# Covering a mixed strand face with a nanobody: a design review

## The surface to be covered

The surface covered here is one face of a target built mainly from neighboring strands, with loops at its edges. Its middle is greasy, lined with leucine, isoleucine and valine. Around that middle lie serines, an asparagine and a glutamine, and charges of both signs. A binder therefore has to offer oily side chains in some places and polar or charged partners in others.

The target is a membrane protein from Micromonosporaceae, and the sequence shown may be only one domain of it. The binder is a nanobody of 120 residues. Both structures and binding effects in this document are computed predictions; nothing here has been measured. Residues are numbered sequentially along each chain shown, not by an antibody scheme.

Target sequence: MKRSLASIALMGATVMLMSACQKTATGPLETRYELTGDAQATVTPSITSVDDSGEPRTVTEEKANVPWSQLLVINQGETVLEATPSKGALACRIVVEKKEVAKVTGASGQKVTCKAGVGE

Starting nanobody: QVQLQESGGGLVQPGGSLRLSCAASGSISSILAVGWYRQAPGKQREQVATISRGGSTLYADSVKGRFTISRDNAKNTVYLQMNSLKPEDTAVYYCNAQYYSRGSPPDFSWGQGTQVTVSS

The predicted pose of the binder on its target:
């Protein structure tokens, strides 16, 4: 996806598109989200990422077991993983293209929030 | 639009093997990742394995070492090889594709599911 420029696959005709070289309008990036903590805990994970129009969108899973992980391919931009454990302490982690970009450990029972820029 | 058709489920004894197939059609160039999820009666749907367009894989801890996700790009098909099956692997298995769609969060397409039953 592209900043300002580029090209959302678009439309009606006059302009452009412009491309290209805009820089590094690379495609979406492989992003792994992880939650670890008490093995008997459950969580309600919420992932926010930027959609093709540049707006944040959030997907929430209603109840999942710990440990939990998800691999998504998301656009460049900010992403957020939040969750609250049913008991115990929870840690979150975000890995973009095999590089850890966020890690937070919360206090027992408390929500954790991991936030990172994807494609920085 | 992406359509998914699963096959390969069935009844097996503990310790047996099955291979599930997920054939994709439609706008397949827009697919960013394909995964397998499962849902046992009375439980939440859980991620089992995912493979991204770039080849990254993610497995649930409960299946690591026993299940392998792979893909055949020439056939637009993703496979889940399930070895050393246990009664707790009994579930309906769903194929899921994450794909690019304009103006929305990552879109997902789900198959209709295939039953895997592991019992004596």

On the target's strands, the face includes Glu30, Arg32, Ile47, Ser49, Val50, Asp51, Arg57, Val59 and the run from Ser69 to Ile74. The loops add Asp52, Asn75 and the stretch from Glu62 to Asn65. The starting nanobody has no trustworthy modelled placement on this face, so its own contacts can't be described. It is the first working design, and each variant is compared with the working design of the moment.

## CDR2 and the tip of CDR3

The first variant combines three CDR2 mutations in the binder: p.Thr50Pro, p.Ser52Gly and p.Thr57Gly. Its predicted affinity is lower, and the working design stays as it is. Neither design has a reliable pose, so no contact explains the result. Proline and glycine both alter how a loop can bend, which may matter here, but the three mutations can't be separated.

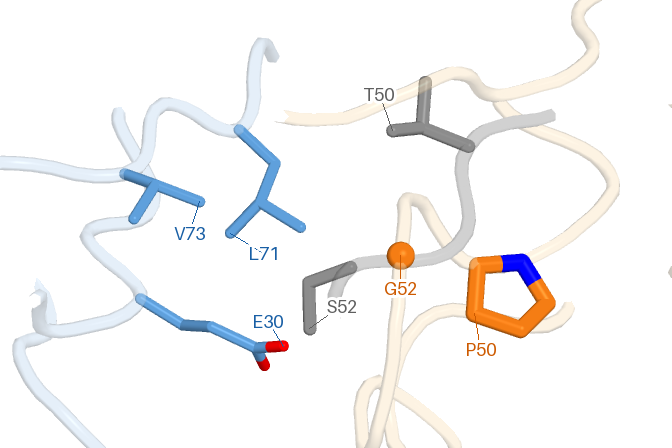
Close-up of p.Thr50Pro and p.Ser52Gly, with the old side chains gray, the new ones orange and the target's Glu30, Leu71 and Val73 blue. Each close-up shows one of several predicted models, with close polar atoms joined by dashes; a bond that most other predictions lack is treated as absent in the text.

The next variant carries p.Leu58Tyr alone, also in the binder's CDR2. It scores below the working design, which is kept. The mutation replaces an oily, branched side chain with a larger aromatic one bearing a hydroxyl. With no dependable placement before or after, the contacts can't say why that is unfavorable.

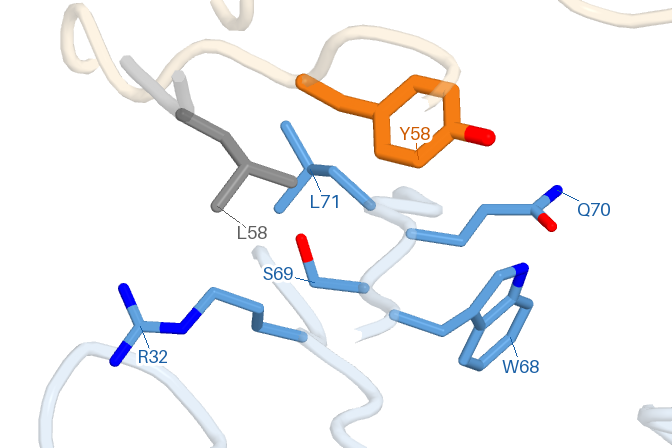
Close-up of p.Leu58Tyr, with the target's Arg32, Trp68, Ser69, Gln70 and Leu71.

Another variant joins p.Ser52Gly in CDR2 to p.Arg102Glu and p.Pro105Asp in the binder's CDR3. Predicted affinity is again lower, and nothing is carried forward. The two CDR3 mutations make the loop markedly more negative, and the target has acidic residues on this face, so repulsion is a possible cause. Without a settled pose it remains a guess, and no single mutation can be blamed.

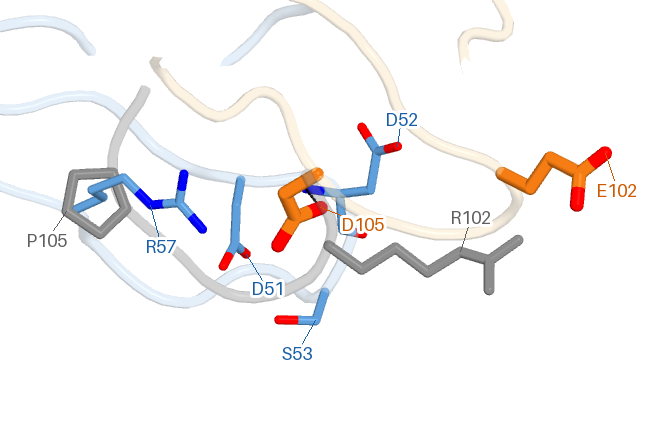
Close-up of p.Arg102Glu and p.Pro105Asp, with the old binder laid onto the new pose and the target's Asp51, Asp52, Ser53 and Arg57 drawn.

The variant with p.Thr57Ile, in CDR2, scores above the working design and replaces it. The model now shows Ile57 only grazing the target's Arg32 and Leu71; the earlier position of Thr57 is unknown. Isoleucine is oilier than threonine, which may suit a place near Leu71, though so light a touch explains little of the gain.

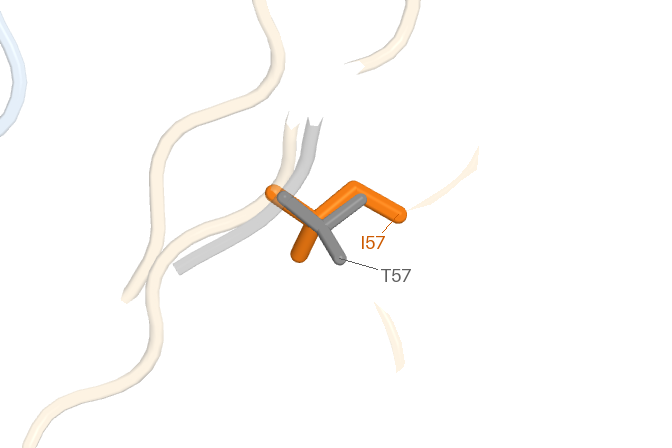
Close-up of p.Thr57Ile, where no target residue is close enough to be drawn.

## CDR3 against the strands and the Asn75 loop

With Ile57 in place, the working design has contacts that can be compared. The variant p.Ser104Phe, in the binder's CDR3, has far lower predicted affinity, so Ser104 stays. In the working design, Ser104 rests against the target's Ile74 and Asn75, and its side chain hydrogen-bonds to the backbone of Asn75. With Phe104 the placement is no longer reliable. Phenylalanine is much bulkier and can't make that hydrogen bond, which probably contributes.

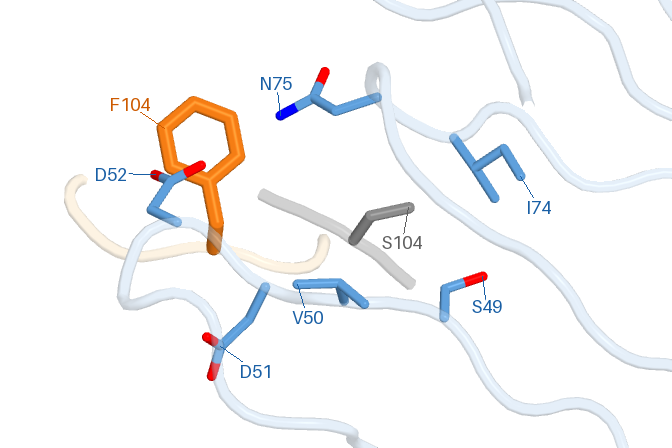
Close-up of p.Ser104Phe, with the variant laid onto the earlier pose beside the target's Ser49, Val50, Asp51, Asp52, Ile74 and Asn75.

At the same position, p.Ser104Lys scores below the working design, which is retained. Lys104 gives up the contacts with Ile74 and Asn75 for a faint one with the target's Asp52. Binder Pro105 gains contact with Asp51, but Gln98 loses its hydrogen bond to the backbone of Leu71 and its contact with Leu72, and the backbone pairing of Arg102 with Asp52 disappears. The lysine's charge is opposite to that of Asp52, so the likelier problem is its length, which may shift the loop.

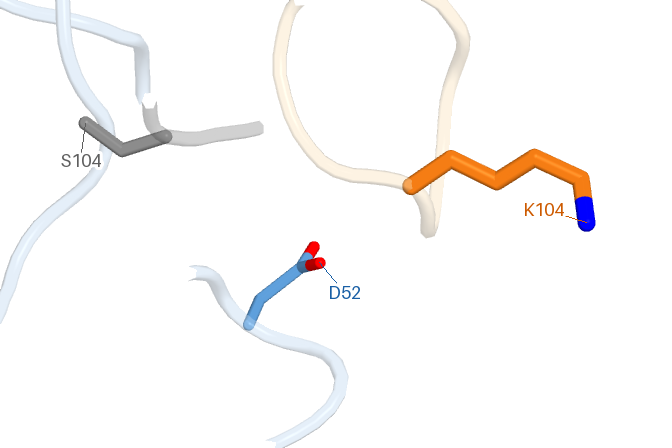
Close-up of p.Ser104Lys, with the old binder laid onto the new pose and the target's Asp52 drawn.

A variant with p.Gln98Val, at the start of CDR3, scores far below the working design and is set aside. Gln98 lies along the target strand, its side chain hydrogen-bonding to the backbone of Leu71 and Val73 while resting on Leu72. Once it is valine, no dependable pose remains. Valine is oily enough for Leu72 but can't hydrogen-bond through its side chain, and that loss is the likely reason.

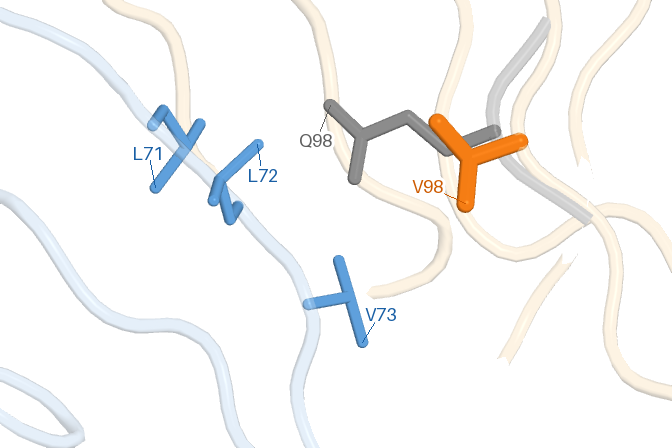
Close-up of p.Gln98Val, with the variant laid onto the earlier pose and the target's Leu71, Leu72 and Val73 drawn.

The next variant has three mutations in the binder: p.Ser52Thr in CDR2, with p.Ser104Phe and p.Pro105Glu in CDR3. Predicted affinity is lower, and all three are dropped. Thr52 keeps the hydrogen bond and contact that Ser52 makes with the target's Glu30, and adds Leu71. Phe104 leaves Ile74 and Asn75 and lies against Asp51. Glu105 has no lasting partner, whereas Pro105 rests on Ser49 and Arg57 and hydrogen-bonds to Arg57 through its own backbone. Elsewhere, Tyr37 loses its hydrogen bond to Gln70. The loss of the Pro105 contacts may outweigh the gain at Thr52, but the mutations came together and their shares are unknown.

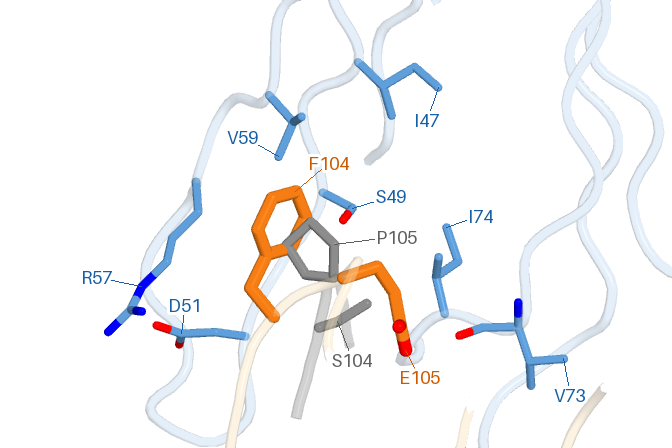
Close-up of p.Ser104Phe and p.Pro105Glu, with the target's Ile47, Ser49, Asp51, Arg57, Val59, Val73 and Ile74.

For p.Arg102Phe, in CDR3, predicted affinity is lower and the working design is unchanged. Arg102 pairs backbone to backbone with the target's Asp52 and rests on Arg57, despite their like charges. Phe102 lies against Asp52 without that pairing, and Tyr100 loses its hydrogen bond to Asp52. Removing a positive charge from beside a like one might have helped; the lost hydrogen bonds apparently count for more.

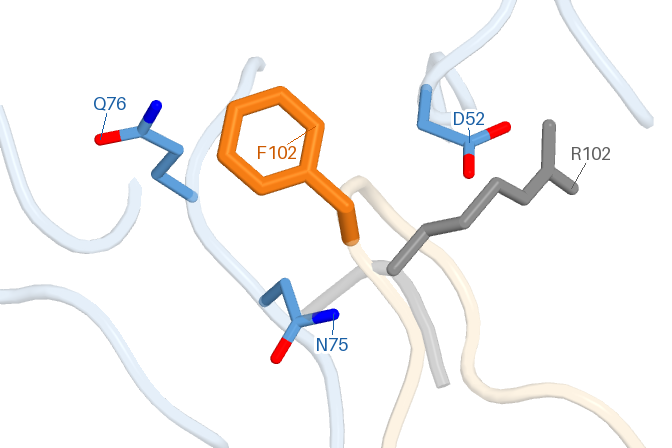
Close-up of p.Arg102Phe, with the old binder laid onto the new pose and the target's Asp52, Asn75 and Gln76 drawn.

The following variant combines p.Ser56Gly in CDR2 with p.Ser104Tyr and p.Asp107Gly in CDR3. It scores far below the working design, and none of the three is kept. Ser56 hydrogen-bonds to the target's Glu30, Ser104 holds the backbone of Asn75, and Asp107 forms a salt bridge with Arg57. The variant has no settled pose in which to trace replacements. Glycine can't supply a side-chain hydrogen bond or a charge, so losses at 56 and 107 are plausible, but the result belongs to the set.

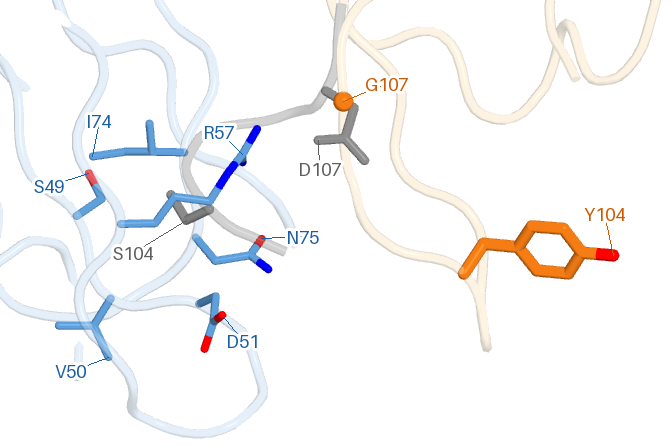
Close-up of p.Ser104Tyr and p.Asp107Gly, with the variant laid onto the earlier pose near the target's Ser49, Val50, Asp51, Arg57, Ile74 and Asn75.

## CDR1, CDR2 and the base of CDR3

In CDR1, p.Leu32Ile gives lower predicted affinity, and Leu32 remains. The leucine sits firmly against the target's Val73, while the isoleucine merely brushes it. Phe108, in the binder's CDR3, also loses its contact with Leu72. The two side chains are equally oily and equal in size, so the difference is probably one of shape: isoleucine branches closer to the backbone.

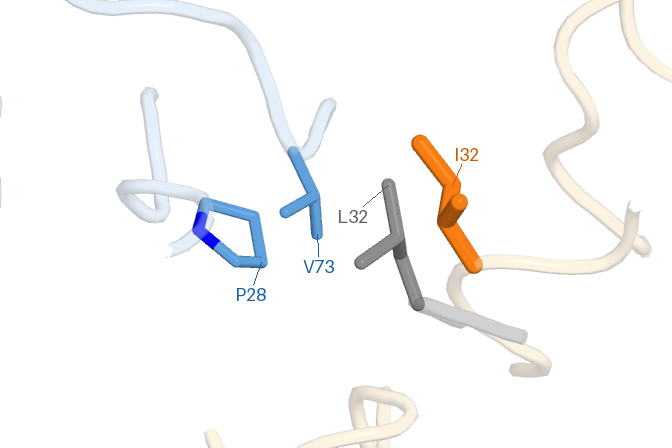
Close-up of p.Leu32Ile, with the target's Pro28 and Val73.

The mutation p.Leu58Tyr, now made alongside Ile57, scores far below the working design, and Leu58 is kept. Here its surroundings are visible: Leu58 lies against the target's Ser69, Gln70 and Leu71. Tyr58 leaves the model without a dependable placement. A larger ring with a polar hydroxyl probably fits poorly where a compact, oily side chain already sits.

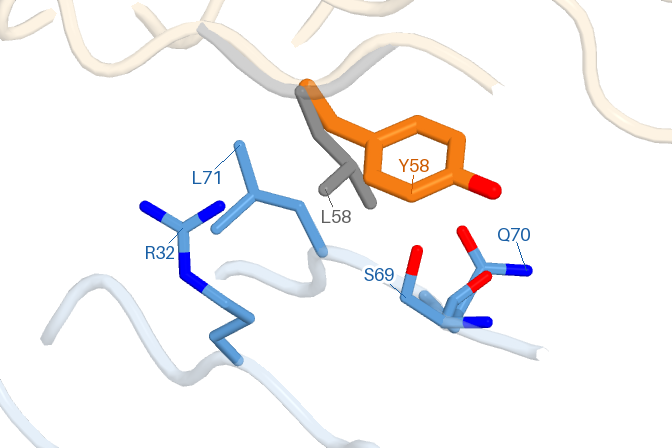
Close-up of p.Leu58Tyr beside Ile57, with the variant laid onto the earlier pose and the target's Arg32, Ser69, Gln70 and Leu71 drawn.

The variant p.Ser104Gly, back in CDR3, has lower predicted affinity and isn't carried forward. Gly104 only skims the target's Asp51, Asp52 and Asn75, where Ser104 has firm contact and a hydrogen bond. Arg102 also loses its backbone pairing with Asp52. Glycine has no side chain to replace the serine's hydrogen bond, which likely accounts for part of the drop.

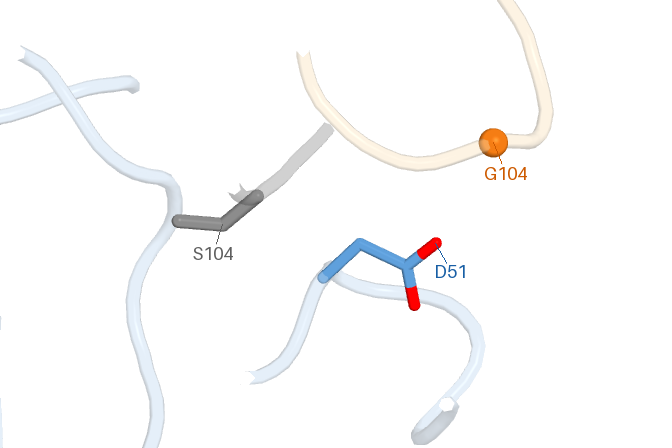
Close-up of p.Ser104Gly, with the old binder laid onto the new pose and the target's Asp51 drawn.

With p.Pro105Asp as the only mutation, the variant scores below the working design, and Pro105 stays. Asp105 gains a hydrogen bond to the target's Ser49 but gives up the contact with Arg57 and the backbone hydrogen bond to it. Tyr100 and Arg102 both lose their hydrogen bonds to Asp52. One new polar contact seems not to repay those losses.

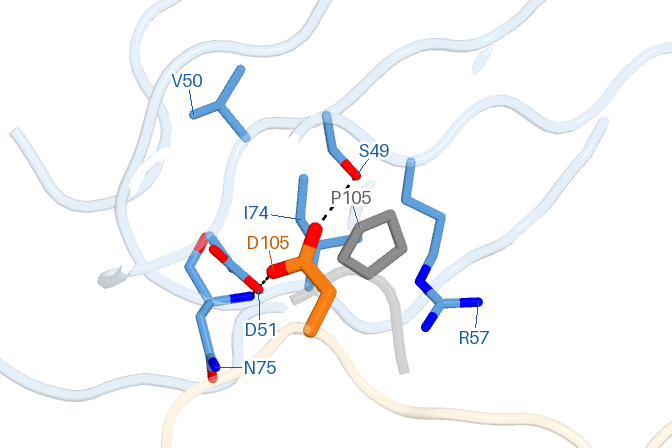
Close-up of p.Pro105Asp, with the old binder laid onto the new pose and the target's Ser49, Val50, Asp51, Arg57, Ile74 and Asn75 drawn.

Far lower predicted affinity follows from p.Asp107Gln, near the end of CDR3, and the working design is retained. Asp107 forms a salt bridge with the target's Arg57; with Gln107, no reliable pose is left. Glutamine is polar but uncharged, so it can't restore the salt bridge, and that is the probable reason.

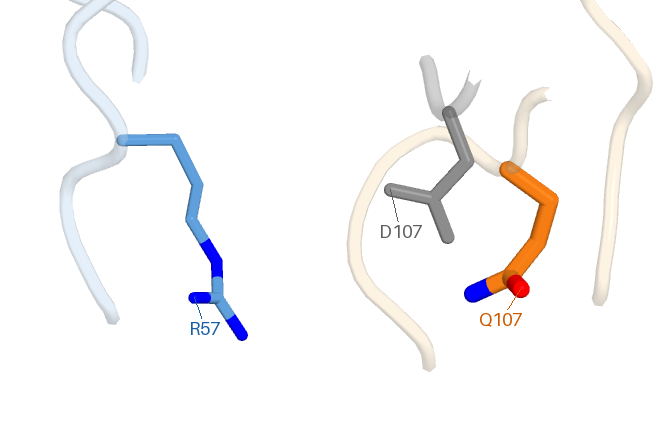
Close-up of p.Asp107Gln, with the target's Arg57.

## The edge of CDR2 and the loops together

The variant p.Tyr59Phe, at the far end of the binder's CDR2, scores above the working design and becomes the new one. Tyr59 has no lasting contact with the target, and Phe59 barely reaches Ser69. The mutation removes a hydroxyl and leaves the ring, making the position less polar. The contacts don't account for the gain.

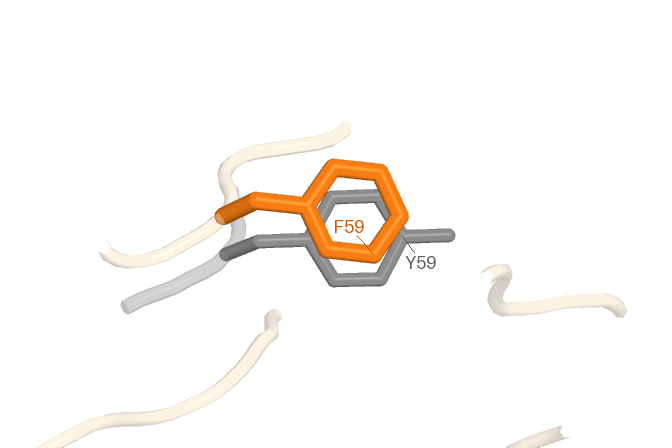
Close-up of p.Tyr59Phe, where no target residue is close enough to be drawn.

With Phe59 present, p.Ile57Thr restores the original CDR2 residue. Predicted affinity is far lower, so Ile57 stays. Ile57 has only a light touch on the target's Leu71, whereas Thr57 gains a backbone hydrogen bond to Arg32. Ser56 loses its contact with Glu30. The preference for isoleucine appears from both directions, perhaps because it is oilier, yet the contacts alone wouldn't predict so large a drop.

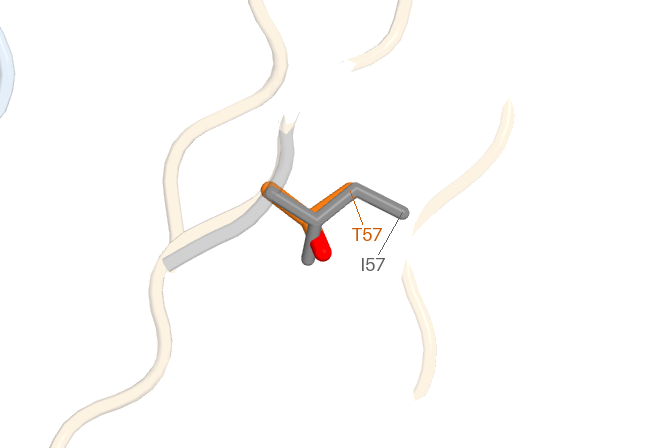
Close-up of p.Ile57Thr, where no target residue is close enough to be drawn.

The next variant spans all three loops, with p.Ala33Glu in CDR1, p.Leu58Ile in CDR2 and p.Tyr100His in CDR3. It scores far below the working design, which is unchanged. Ala33 lightly touches the target's Val73; Leu58 lies on Arg32, Ser69, Gln70 and Leu71; Tyr100 rests on Pro28 and Asn75 and hydrogen-bonds to Asn75 and to the backbone of Val73. None of this can be followed into the variant, whose placement is unreliable. A charged glutamate beside oily Val73 is a likely liability, but the three effects can't be divided.

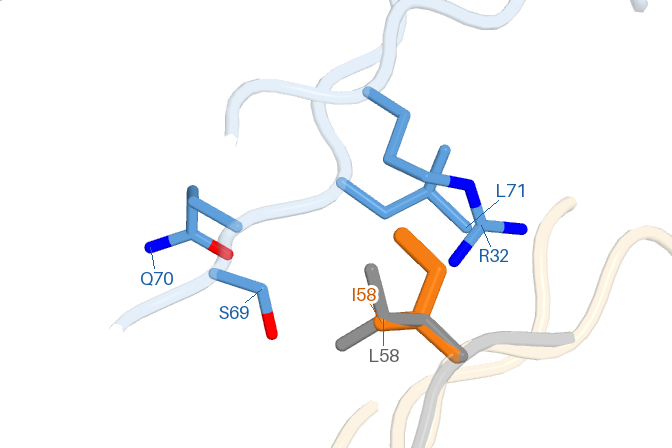
Close-up of p.Leu58Ile, with the variant laid onto the earlier pose and the target's Arg32, Ser69, Gln70 and Leu71 drawn.

Another variant joins p.Ser52Thr in CDR2 to p.Ser104Phe and p.Pro106Leu in CDR3. Its predicted affinity is far higher, and it becomes the working design. Thr52 keeps the hydrogen bond to the target's Glu30 and adds contact with Leu71 and Val73. Phe104 gives up Asn75 and settles among Ser49, Val50, Asp51, Arg57 and Val59. Leu106 lies on Val59, Leu72 and Ile74, where Pro106 has only slight contact. In the binder's framework, Gln44 now meets Ala64 and Asn65, and Arg45 meets Glu62. The broader oily contact probably drives much of the gain, though no variant shows how the three mutations share it.

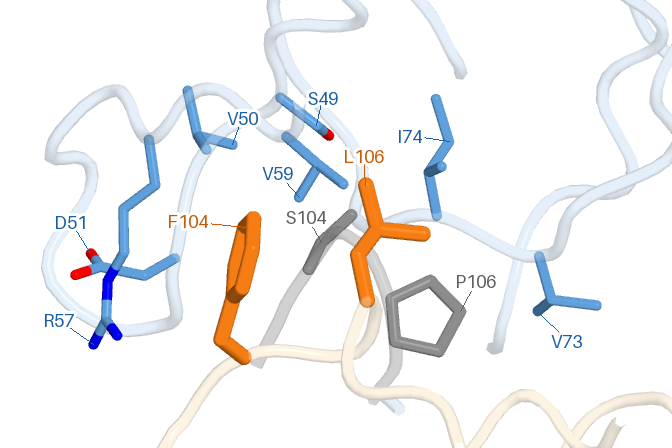
Close-up of p.Ser104Phe and p.Pro106Leu, with the target's Ser49, Val50, Asp51, Arg57, Val59, Val73 and Ile74.

This last working design is the best overall, with predicted affinity far above the start and a confidently modelled interface. It carries p.Ser52Thr, p.Thr57Ile, p.Tyr59Phe, p.Ser104Phe and p.Pro106Leu.

Final nanobody: QVQLQESGGGLVQPGGSLRLSCAASGSISSILAVGWYRQAPGKQREQVATITRGGSILFADSVKGRFTISRDNAKNTVYLQMNSLKPEDTAVYYCNAQYYSRGFPLDFSWGQGTQVTVSS

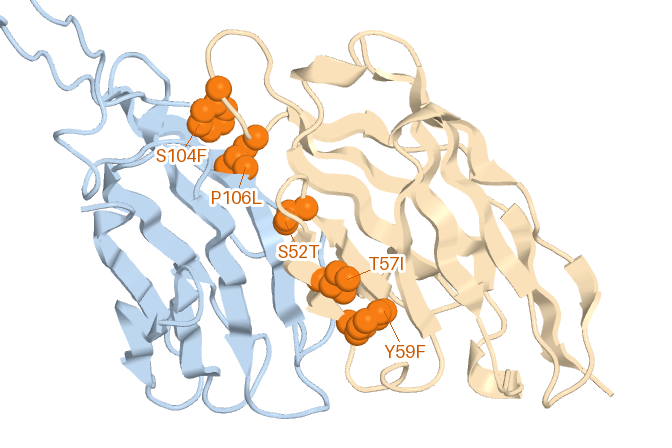
The whole final complex, with the target pale blue, the binder pale orange and the side chains that differ from the start shown as orange spheres.

## What this target wants from a binder

The predictions favor oily side chains over the target's central strands. In the binder, Leu32 meets Val73, and Leu58 covers Leu71 and its neighbors. Leucine is preferred to isoleucine at 32 and to tyrosine at 58; isoleucine at 58 was tried only in a losing combination. Isoleucine is favored at 57 and phenylalanine at 59, although their contacts are too slight to explain why.

Polar partners matter around that center. Gln98 should keep a side chain able to hydrogen-bond to the target strand's backbone, since valine there costs a great deal. Position 52 does well with a hydroxyl facing Glu30. Threonine adds oily contact, but its own effect was never isolated. In the final model, Tyr37 hydrogen-bonds to Gln70, Tyr100 to Asp52, and Arg45 forms a salt bridge with Glu62; these are worth preserving, though Tyr37 and Arg45 were never varied.

The tip of CDR3 depends on its company. Phenylalanine at 104 is predicted to be harmful alone, and still unfavorable with Thr52 and Glu105, yet it belongs to the best design with Thr52, Leu106 and Phe59. Lysine and glycine each lower predicted affinity there. Phe104 and Leu106 are therefore best treated as a pair to keep together, not as separate improvements.

The predictions advise against an acid at 105, where aspartate alone scores lower and glutamate appears in a losing set. They also favor keeping Arg102 over phenylalanine. Asp107 deserves caution: its salt bridge with Arg57 isn't among the final contacts, but replacing it was costly in the earlier pose and remains untested in the final one.